# Designing a nanobody against a cyanobacterial single-stranded DNA-binding protein

The target is a single-stranded DNA-binding protein from Cyanophyceae, a member of a family that coats and protects exposed DNA strands. The site considered here takes in a helix, neighbouring strands and the proline-rich tail of the modelled chain.

Target sequence: MTWATVTVCGYVAAKPTIRHFERGTVLCSFPVYVNRRKTEGDEVPPLKFQVEIWGNQAETAMNLLDKGARTTVTGRLDEDHYTDKEGQPATALKIRFAEVLDYGVKPAEEPAPASA

The binder is a 125-residue nanobody with three variable loops, CDR1, CDR2 and CDR3.

Starting sequence: QVQLVESGGGVVQPGRSLRLSCAASGSLSNFYLIGWYRQAPGKQRELVASIVTYNGRLNYADSVKGRFTISRDNSKNTMYLQMNSLKPEDTAVYYCYALLLVRRPSGGYNDLYYWGQGTQVTVSS

Here is the predicted structure of the unmutated complex.
């Protein structure tokens, strides 16, 4: 049995989506871009990872993350093969059973209470 | 230990309004996320509305956008859900909730959710 894990720090590229299943389990999914160092002035597209978070953290991630948030996630590295909308073979890197290590936000420094 | 207590549920006719309240025993500002879920009989619970506390961002389910408004009053440690133009499909038990993130020594977070006891909302003729 072989496996790989990956930890990435990157930017959420689109608003997370959530899917509910009959047994009450939930899945949150979102793309994360990791910028790459340019070589000889070439434009190098970012690495894109599709993150999948299950369970209670899925709801947390759905509510706390949004497009543009910087986040650190860790999970099982995997790859899906699919046919793109132009009919060509394509692959997607996945981070399955992921956990958020950093939401990219500070714990609330509370705004002052509304004048009371 | 934080306690959350909902009020304001009831039976109303379609098209009418209700306002739910959720009083917290501690400061709402200590949580990363506060909001409302609902669960109808035989269905999965669903997010209704939430507030991301650090920046005030609001989240709504598509099914309630334009009809429901979430708000809070930090001086009273109370959050509210104003429900307008109620429909029979809004019938459910409504729960307020709050999320605390506790940093683990190993990195990452434990997600601590606190839930109210729920308040019934019934929309029927």
């Amino acid at each position: 049995m072989t496996w790989a894990t990956v930890t990435v720090c990157g930017y959420v590229a689109a608003k997370p989506t959530i899917r509910h299943f009959e047994r009450g389990t939930v899945l949150c999914s979102f793309p994360v871009y990791v910028n790459r160092r340019k070589t000889e002035g070439d434009e190098v597209p970012p690495l894109k990872f599709q993150v999948e978070i299950w369970g209670n953290q899925a709801e947390t991630a759905m509510n706390l993350l949004d497009k543009g948030a910087r986040t650190t996630v860790t999970g099982r590295l995997d790859e899906d093969h699919y046919t793109d909308k132009e009919g060509q073979p394509a692959t997607a890197l996945k981070i399955r059973f992921a956990e958020v290590l950093d939401y990219g936000v500070k714990p609330a420094e509370e705004p002052a209470p509304a004048s009371a | 230990q934080v306690q959350l207590v909902e009020s304001g549920g009831g039976v109303v006719q379609p098209g009418r309004s209700l306002r739910l309240s959720c009083a917290a025993s501690g400061s709402l500002s200590n949580f990363y996320l506060i909001g409302w879920y609902r669960q109808a009989p035989g269905k999965q619970r669903e997010l209704v509305a939430s507030i991301v506390t650090y920046n005030g961002r609001l989240n709504y389910a598509d099914s309630v956008k334009g009809r429901f408004t979430i708000s809070r009053d930090n001086s009273k440690n109370t959050m509210y859900l104003q429900m307008n133009s109620l429909k029979p499909e809004d019938t459910a038990v409504y729960y307020c909730y709050a999320l605390l993130l506790v940093r683990r020594p190993s990195g990452g977070y434990n997600d601590l959710y606190y839930w109210g006891q729920g308040t019934q909302v019934t929309v029927s003729s």

All structures here are computed, and every effect is judged from a predicted interface rather than measured. Residues are numbered sequentially along each chain, without an antibody numbering scheme. Each step mutates the parent sequence, meaning the best binder so far, and is compared with it.

Step 1. Is the variant with N59L in CDR2 and L101T in CDR3 worth synthesizing for tighter binding? No, it is predicted to bind worse. One mutation replaces a polar amide with a hydrophobic side chain, and the other makes a leucine smaller and more polar. Neither the starting binder nor the variant has a reliable placement on the target, so contacts cannot explain the drop. The parent sequence stays.

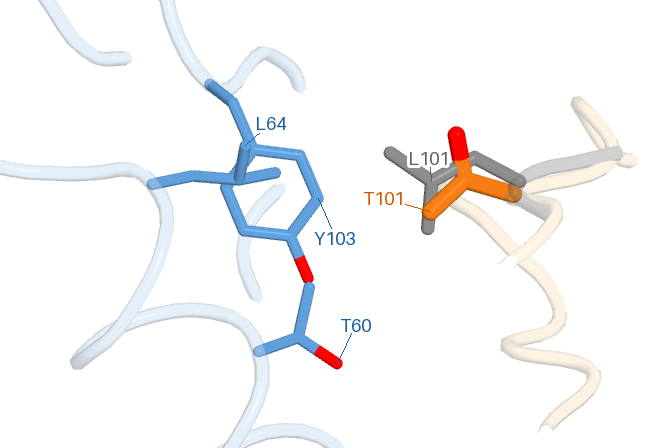
Binder mutation L101T with target T60, L64 and Y103, showing the old side chain in gray, the new one in orange and the target's residues in blue. Each close-up shows one of several predicted models, with close polar atoms joined by dashes; the text goes by what most predictions agree on, which may be fewer bonds.

Step 2. Do S29T and L33D, both in CDR1, raise binding? They don't; they lower it in the prediction. The first adds a methyl group, while the second puts a negative charge in place of a hydrophobic side chain. Burying such a charge is generally costly, but the model still cannot place the binder with confidence, so the cause is unknown. Both mutations are dropped.

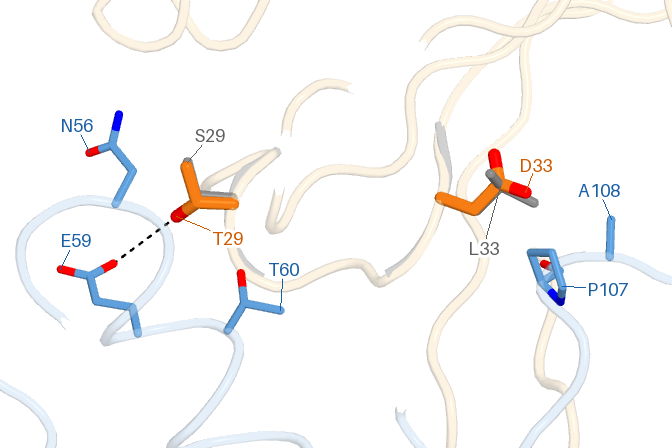
Binder mutations L33D and S29T with target N56, E59, T60, P107 and A108, with the old binder laid onto the new pose.

Step 3. Any binding penalty from G108I and Y113T in CDR3? Yes, a predicted penalty. Isoleucine restricts a backbone that glycine leaves flexible, and threonine removes an aromatic ring. With the docking uncertain both before and after, neither change can be tied to a contact. The starting binder remains the parent sequence.

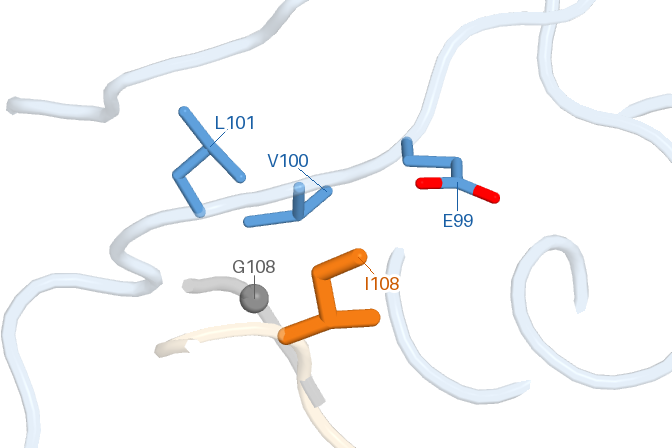
Binder mutation G108I with target E99, V100 and L101.

Step 4. Would the variant with Y32N in CDR1 and Y109I in CDR3 be worth making? Yes, very likely: predicted binding improves greatly. Where neither tyrosine had a dependable position against the target, the binder now settles into a defined pose. Its N32 hydrogen-bonds to the backbone of target K106, and its I109 rests against target Y103 and P107. A small amide suits an exposed backbone, and a compact hydrophobic side chain suits those rings. Both plausibly help anchor the start of the tail, though their shares cannot be separated. Both are carried forward.

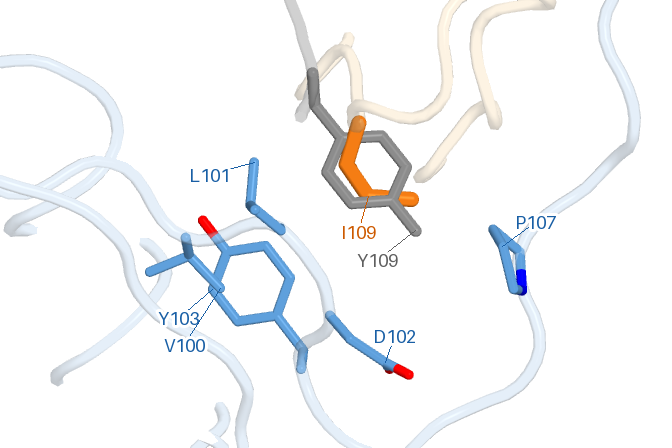
Binder mutation Y109I with target V100, L101, D102, Y103 and P107.

Step 5. Say whether N32H in CDR1, together with L112Y in CDR3, raises binding. It does, according to the model. Binder H32 keeps the hydrogen bond to the backbone of target K106 and adds packing against target V105 and P107, as a ring that is both flat and polar can. Binder L112 had no lasting partner, whereas Y112 reaches target A112. Elsewhere, binder L99 gains contact with target L64 and binder Y114 with target P113, while binder Y113 loses a hydrogen bond to the backbone of target T60. Broader nonpolar contact may explain the gain, and both mutations join the parent sequence.

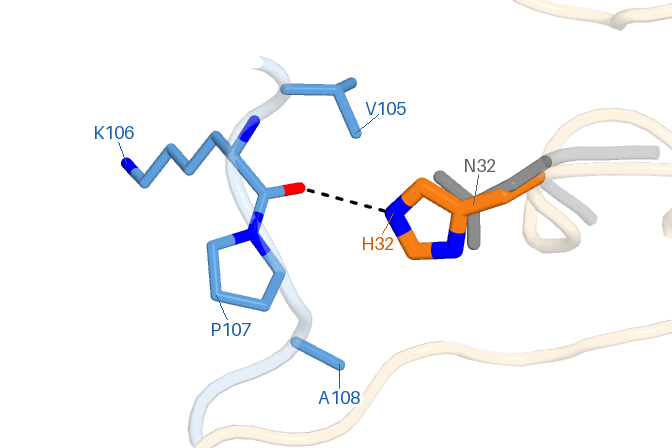
Binder mutation N32H with target V105, K106, P107 and A108.

Step 6. Is there a binding penalty from Y54D in CDR2 with N110D and Y113K in CDR3? None; the prediction is a bonus. Binder Y113 hydrogen-bonded to target T60, whereas K113 forms a salt bridge with target E59 and hydrogen-bonds to target N56, including its backbone. A long, positive side chain suits this polar, acidic part of the helix. Binder D54 only grazes target V105, which the tyrosine lay against, and position 110 has no consistent contact in either form.

Around them, binder I109 gains packing with target L101 and a backbone hydrogen bond to target Q57, and binder D111 bonds to target N56. Binder R57 is no longer close to the like charge of target K15, although it and binder Q44 each lose a hydrogen bond. The lysine offers the most direct explanation, but it is not tested alone. All three mutations are kept.

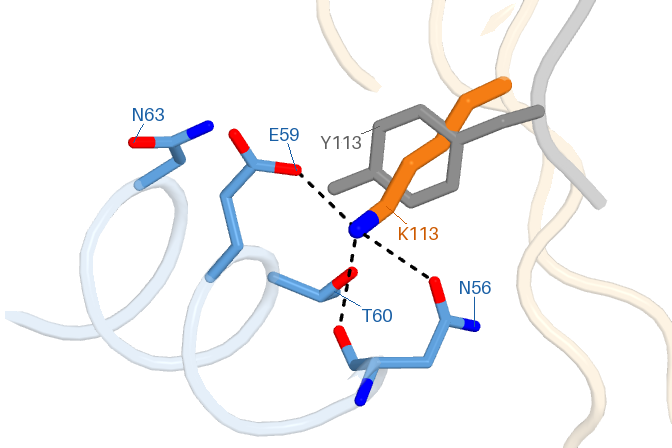
Binder mutation Y113K with target N56, E59, T60 and N63.

Step 7. If tighter binding is the goal, does the variant with L33G in CDR1 and I109F and Y114F in CDR3 merit synthesis? No, it is expected to bind far worse. Binder L33 covered target N63 and L64, while glycine scarcely reaches L64. Binder F109 keeps the isoleucine's packing partners and adds target D102, but loses the backbone bond to target Q57. Binder Y114 hydrogen-bonded to the backbone of target P113 and lay against P113 and S115; without the hydroxyl, F114 holds no stable contact. Binder V2 also lets go of the tail. New contacts around the helix apparently cannot make up for these losses, and the variant is discarded.

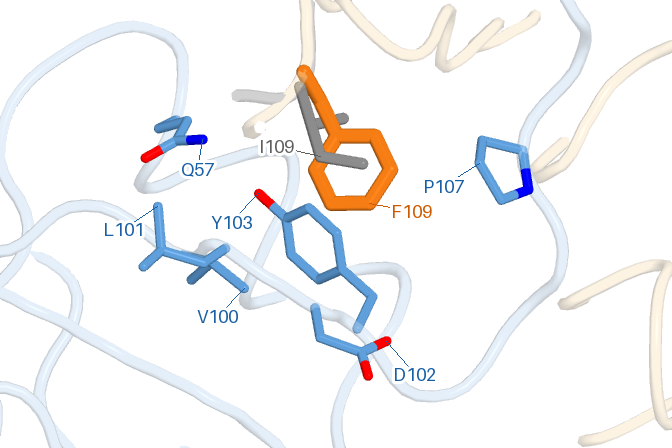
Binder mutation I109F with target Q57, V100, L101, D102, Y103 and P107.

Step 8. Do V102Y and I109H in CDR3 strengthen binding? They don't; they weaken it sharply in the model. Binder V102 touched only target A112, whereas Y102 spreads along the tail from A108 to P113 and hydrogen-bonds to its backbone. Binder H109 still packs against target L101, Y103 and P107, but trades the bond to target Q57 for one to the L101 backbone. Binder L47 loses contact with target N63. A polar ring may suit the hydrophobic patch less well than isoleucine, yet the contacts do not explain so large a drop. The parent sequence is unchanged.

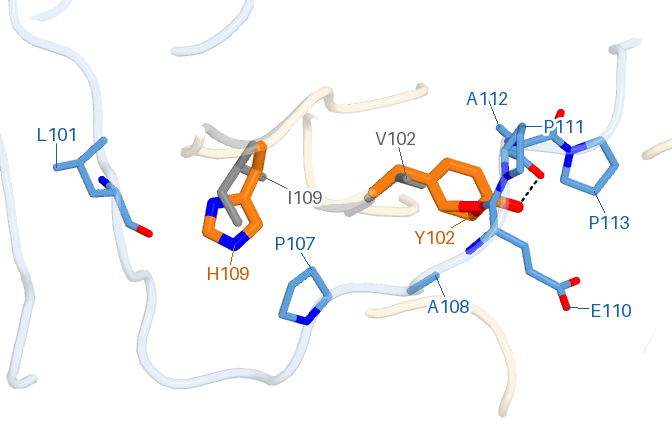
Binder mutations I109H and V102Y with target L101, P107, A108, E110, P111, A112 and P113.

Step 9. Any cost to binding from H32M in CDR1 and D54I in CDR2? Yes, a large predicted cost. Binder M32 lies against target L64 and V105, giving up the histidine's contact with target P107 and its hydrogen bond to target K106, which methionine is poorly equipped to make. Binder I54 packs against target V105 and K106, where aspartate made little contact. Binder Q1 and V2 also lose contacts with the end of the tail. The added hydrophobic surface seems a poor trade for that grip, and neither mutation is kept.

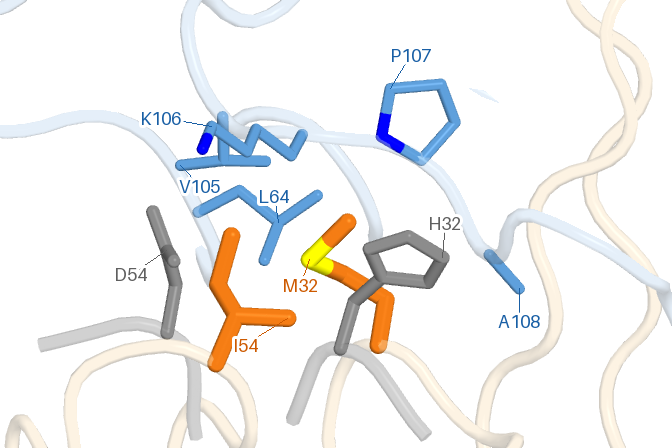
Binder mutations H32M and D54I with target L64, V105, K106, P107 and A108.

Step 10. Is a variant carrying L99Y and Y112L in CDR3 worth synthesizing? No, its predicted binding is much worse. In the parent sequence, L99 sits against target T60 and L64, and Y112 against target A112. The variant can no longer be placed reliably. Leucine at binder position 112 allowed a defined pose in step 4, so suspicion falls on the larger tyrosine crowding the helix, though that is only an inference. Both mutations are rejected.

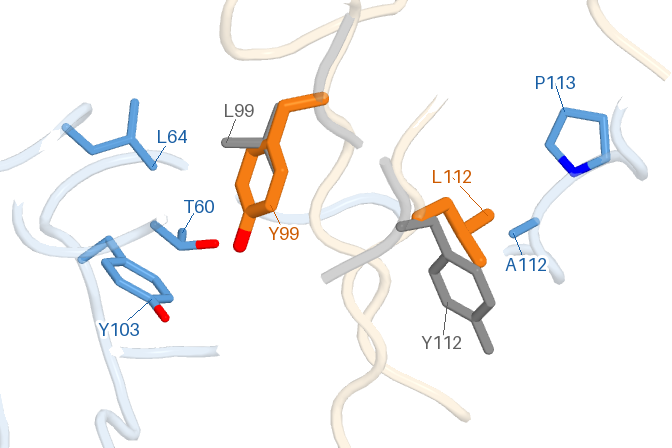
Binder mutations L99Y and Y112L with target T60, L64, Y103, A112 and P113, with the variant laid onto the earlier design's pose.

Step 11. Say whether L100M and R103F in CDR3 improve binding. They don't; modelled binding falls steeply. Binder L100 packed against target A112. Binder R103 hydrogen-bonded to the backbone of target L101, lay along target P107 and E109, and paired backbone to backbone with target A108. The variant has no trustworthy pose. Phenylalanine lacks arginine's hydrogen-bond donors and flexible reach, which may matter here, but methionine could also contribute. The parent sequence stands.

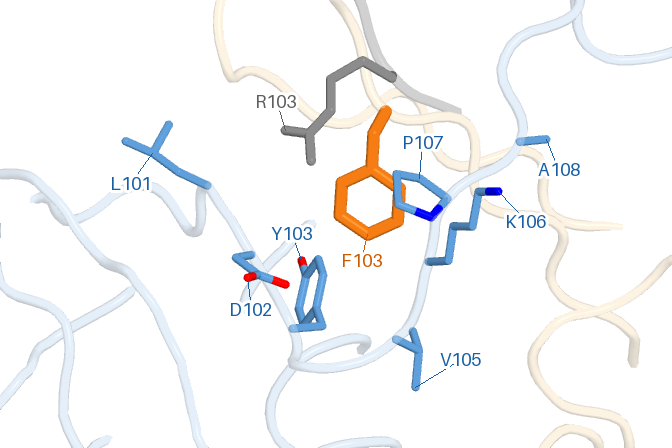
Binder mutation R103F with target L101, D102, Y103, V105, K106, P107 and A108, with the variant laid onto the earlier design's pose.

Step 12. Do G107T and I109L in CDR3 carry a binding penalty? Yes, a heavy one is predicted. Binder G107 brushed target L101, and threonine finds no regular partner. Binder L109 keeps target Y103 and P107 but loses the isoleucine's contacts with target L101 and Q57. Binder R104 gains a salt bridge with target E110, while binder Q1 and V2 lose contacts with the tail. Either the different branching of leucine or the loss of a flexible glycine could reshape the loop. Neither mutation goes forward.

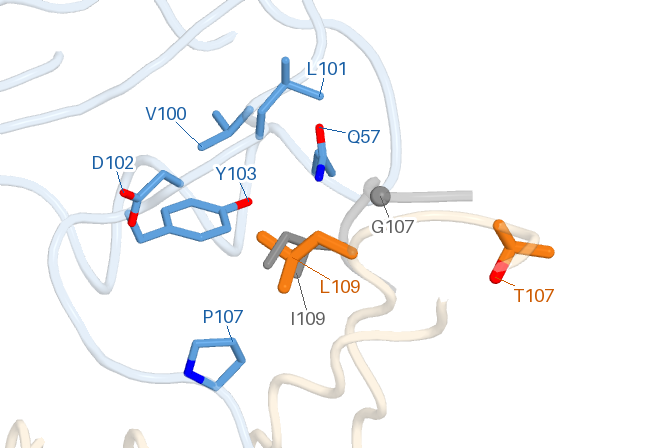
Binder mutations I109L and G107T with target Q57, V100, L101, D102, Y103 and P107.

Step 13. Is R57V in CDR2 with R103F in CDR3 worth making for tighter binding? No, the variant is expected to bind much less well. Binder R57 made a salt bridge with target D66 and a hydrogen bond to the backbone of target L64, while binder R103 held the start of the tail. The binder now adopts a different pose, with V57 against target R23 and F103 against target T17, L27, S29 and Q50. The arginines probably help fix its orientation. R103F also features in the loss at step 11, though never on its own. The variant is set aside.

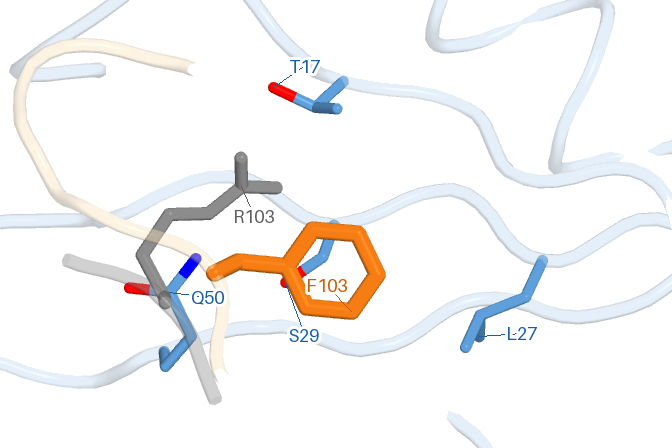
Binder mutation R103F with target T17, L27, S29 and Q50, with the old binder laid onto the new pose.

Step 14. Do H32W in CDR1 and Y97N at the base of CDR3 raise binding? They don't; predicted binding drops a long way. Binder W32 keeps the histidine's hydrogen bond to target K106 and extends its packing to cover target V105 through A108. Binder Y97 only skimmed target N63, and asparagine makes no persistent contact. Binder V102 gains target P111, but binder Q1 and V2 lose contacts with the tail's end. The larger ring may displace the tail, or losing the tyrosine may unsettle the loop. Both mutations are dropped.

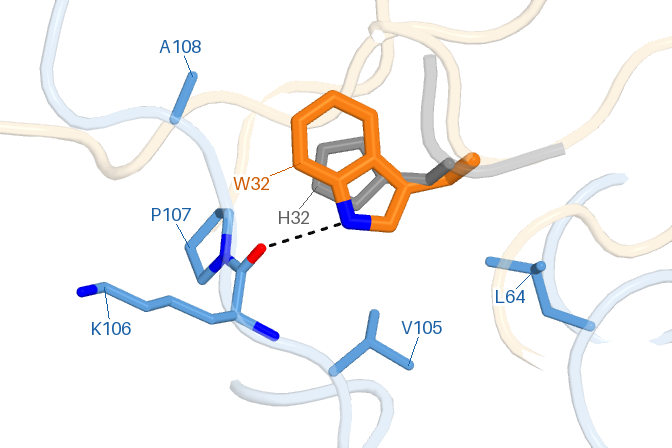
Binder mutation H32W with target L64, V105, K106, P107 and A108.

Step 15. Any binding penalty from L99H, L101M and D111L in CDR3? Yes, a severe one in the prediction. Binder L99 packed against target T60 and L64. Binder L101 bridged target L64, Y103 and P107 and paired with the backbone of target A108, while binder D111 hydrogen-bonded to target N56 and T60. The variant loses any clear pose. Placing a polar ring at a hydrophobic contact and a leucine at a polar one probably mismatches the helix, although no single mutation can be blamed. The parent sequence is retained.

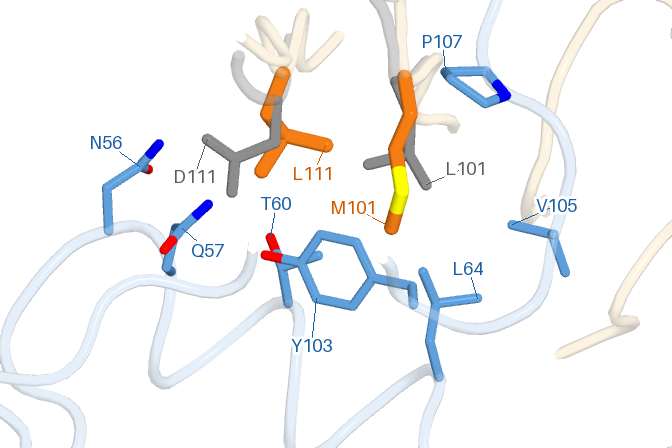
Binder mutations L101M and D111L with target N56, Q57, T60, L64, Y103, V105 and P107, with the variant laid onto the earlier design's pose.

The best design overall comes from step 6 and differs from the start by Y32H, Y54D, Y109I, N110D, L112Y and Y113K. It has a confidently modelled interface and is predicted to bind far better than the starting nanobody.

Final sequence: QVQLVESGGGVVQPGRSLRLSCAASGSLSNFHLIGWYRQAPGKQRELVASIVTDNGRLNYADSVKGRFTISRDNSKNTMYLQMNSLKPEDTAVYYCYALLLVRRPSGGIDDYKYWGQGTQVTVSS

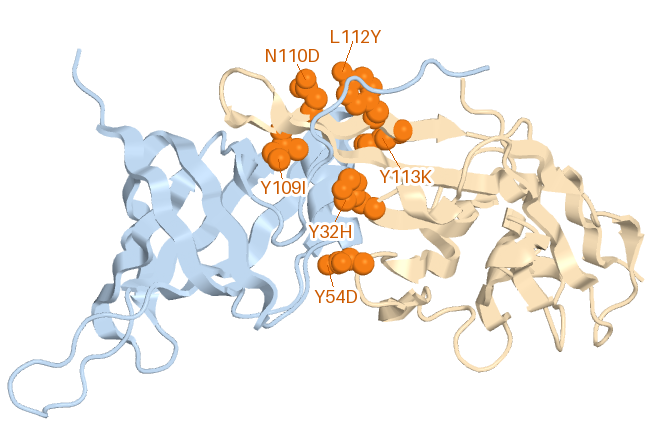
The whole final complex, with the target in pale blue, the binder in pale orange and the side chains that differ from the start as orange spheres.

What does this target want from a binder? The predictions favor holding the helix and the tail together, although every step changes several residues, so individual preferences remain inferred. On the helix, they favor leucines at binder positions 33, 99 and 101 around target L64. Polar partners surround these: binder D111 for target N56 and T60, binder K113 for target E59, and binder R57 for nearby target D66.

Along the tail, they favor a modest ring that can hydrogen-bond at binder position 32, isoleucine at 109 against target L101, Y103 and P107, and arginine at 103. Binder Y112, Y114 and the framework residues Q1 to Q3 hold the far end. They disfavor the combinations that strip out the arginines, replace I109 or L99, or loosen the tail's end, even when a bulkier side chain makes more contacts locally.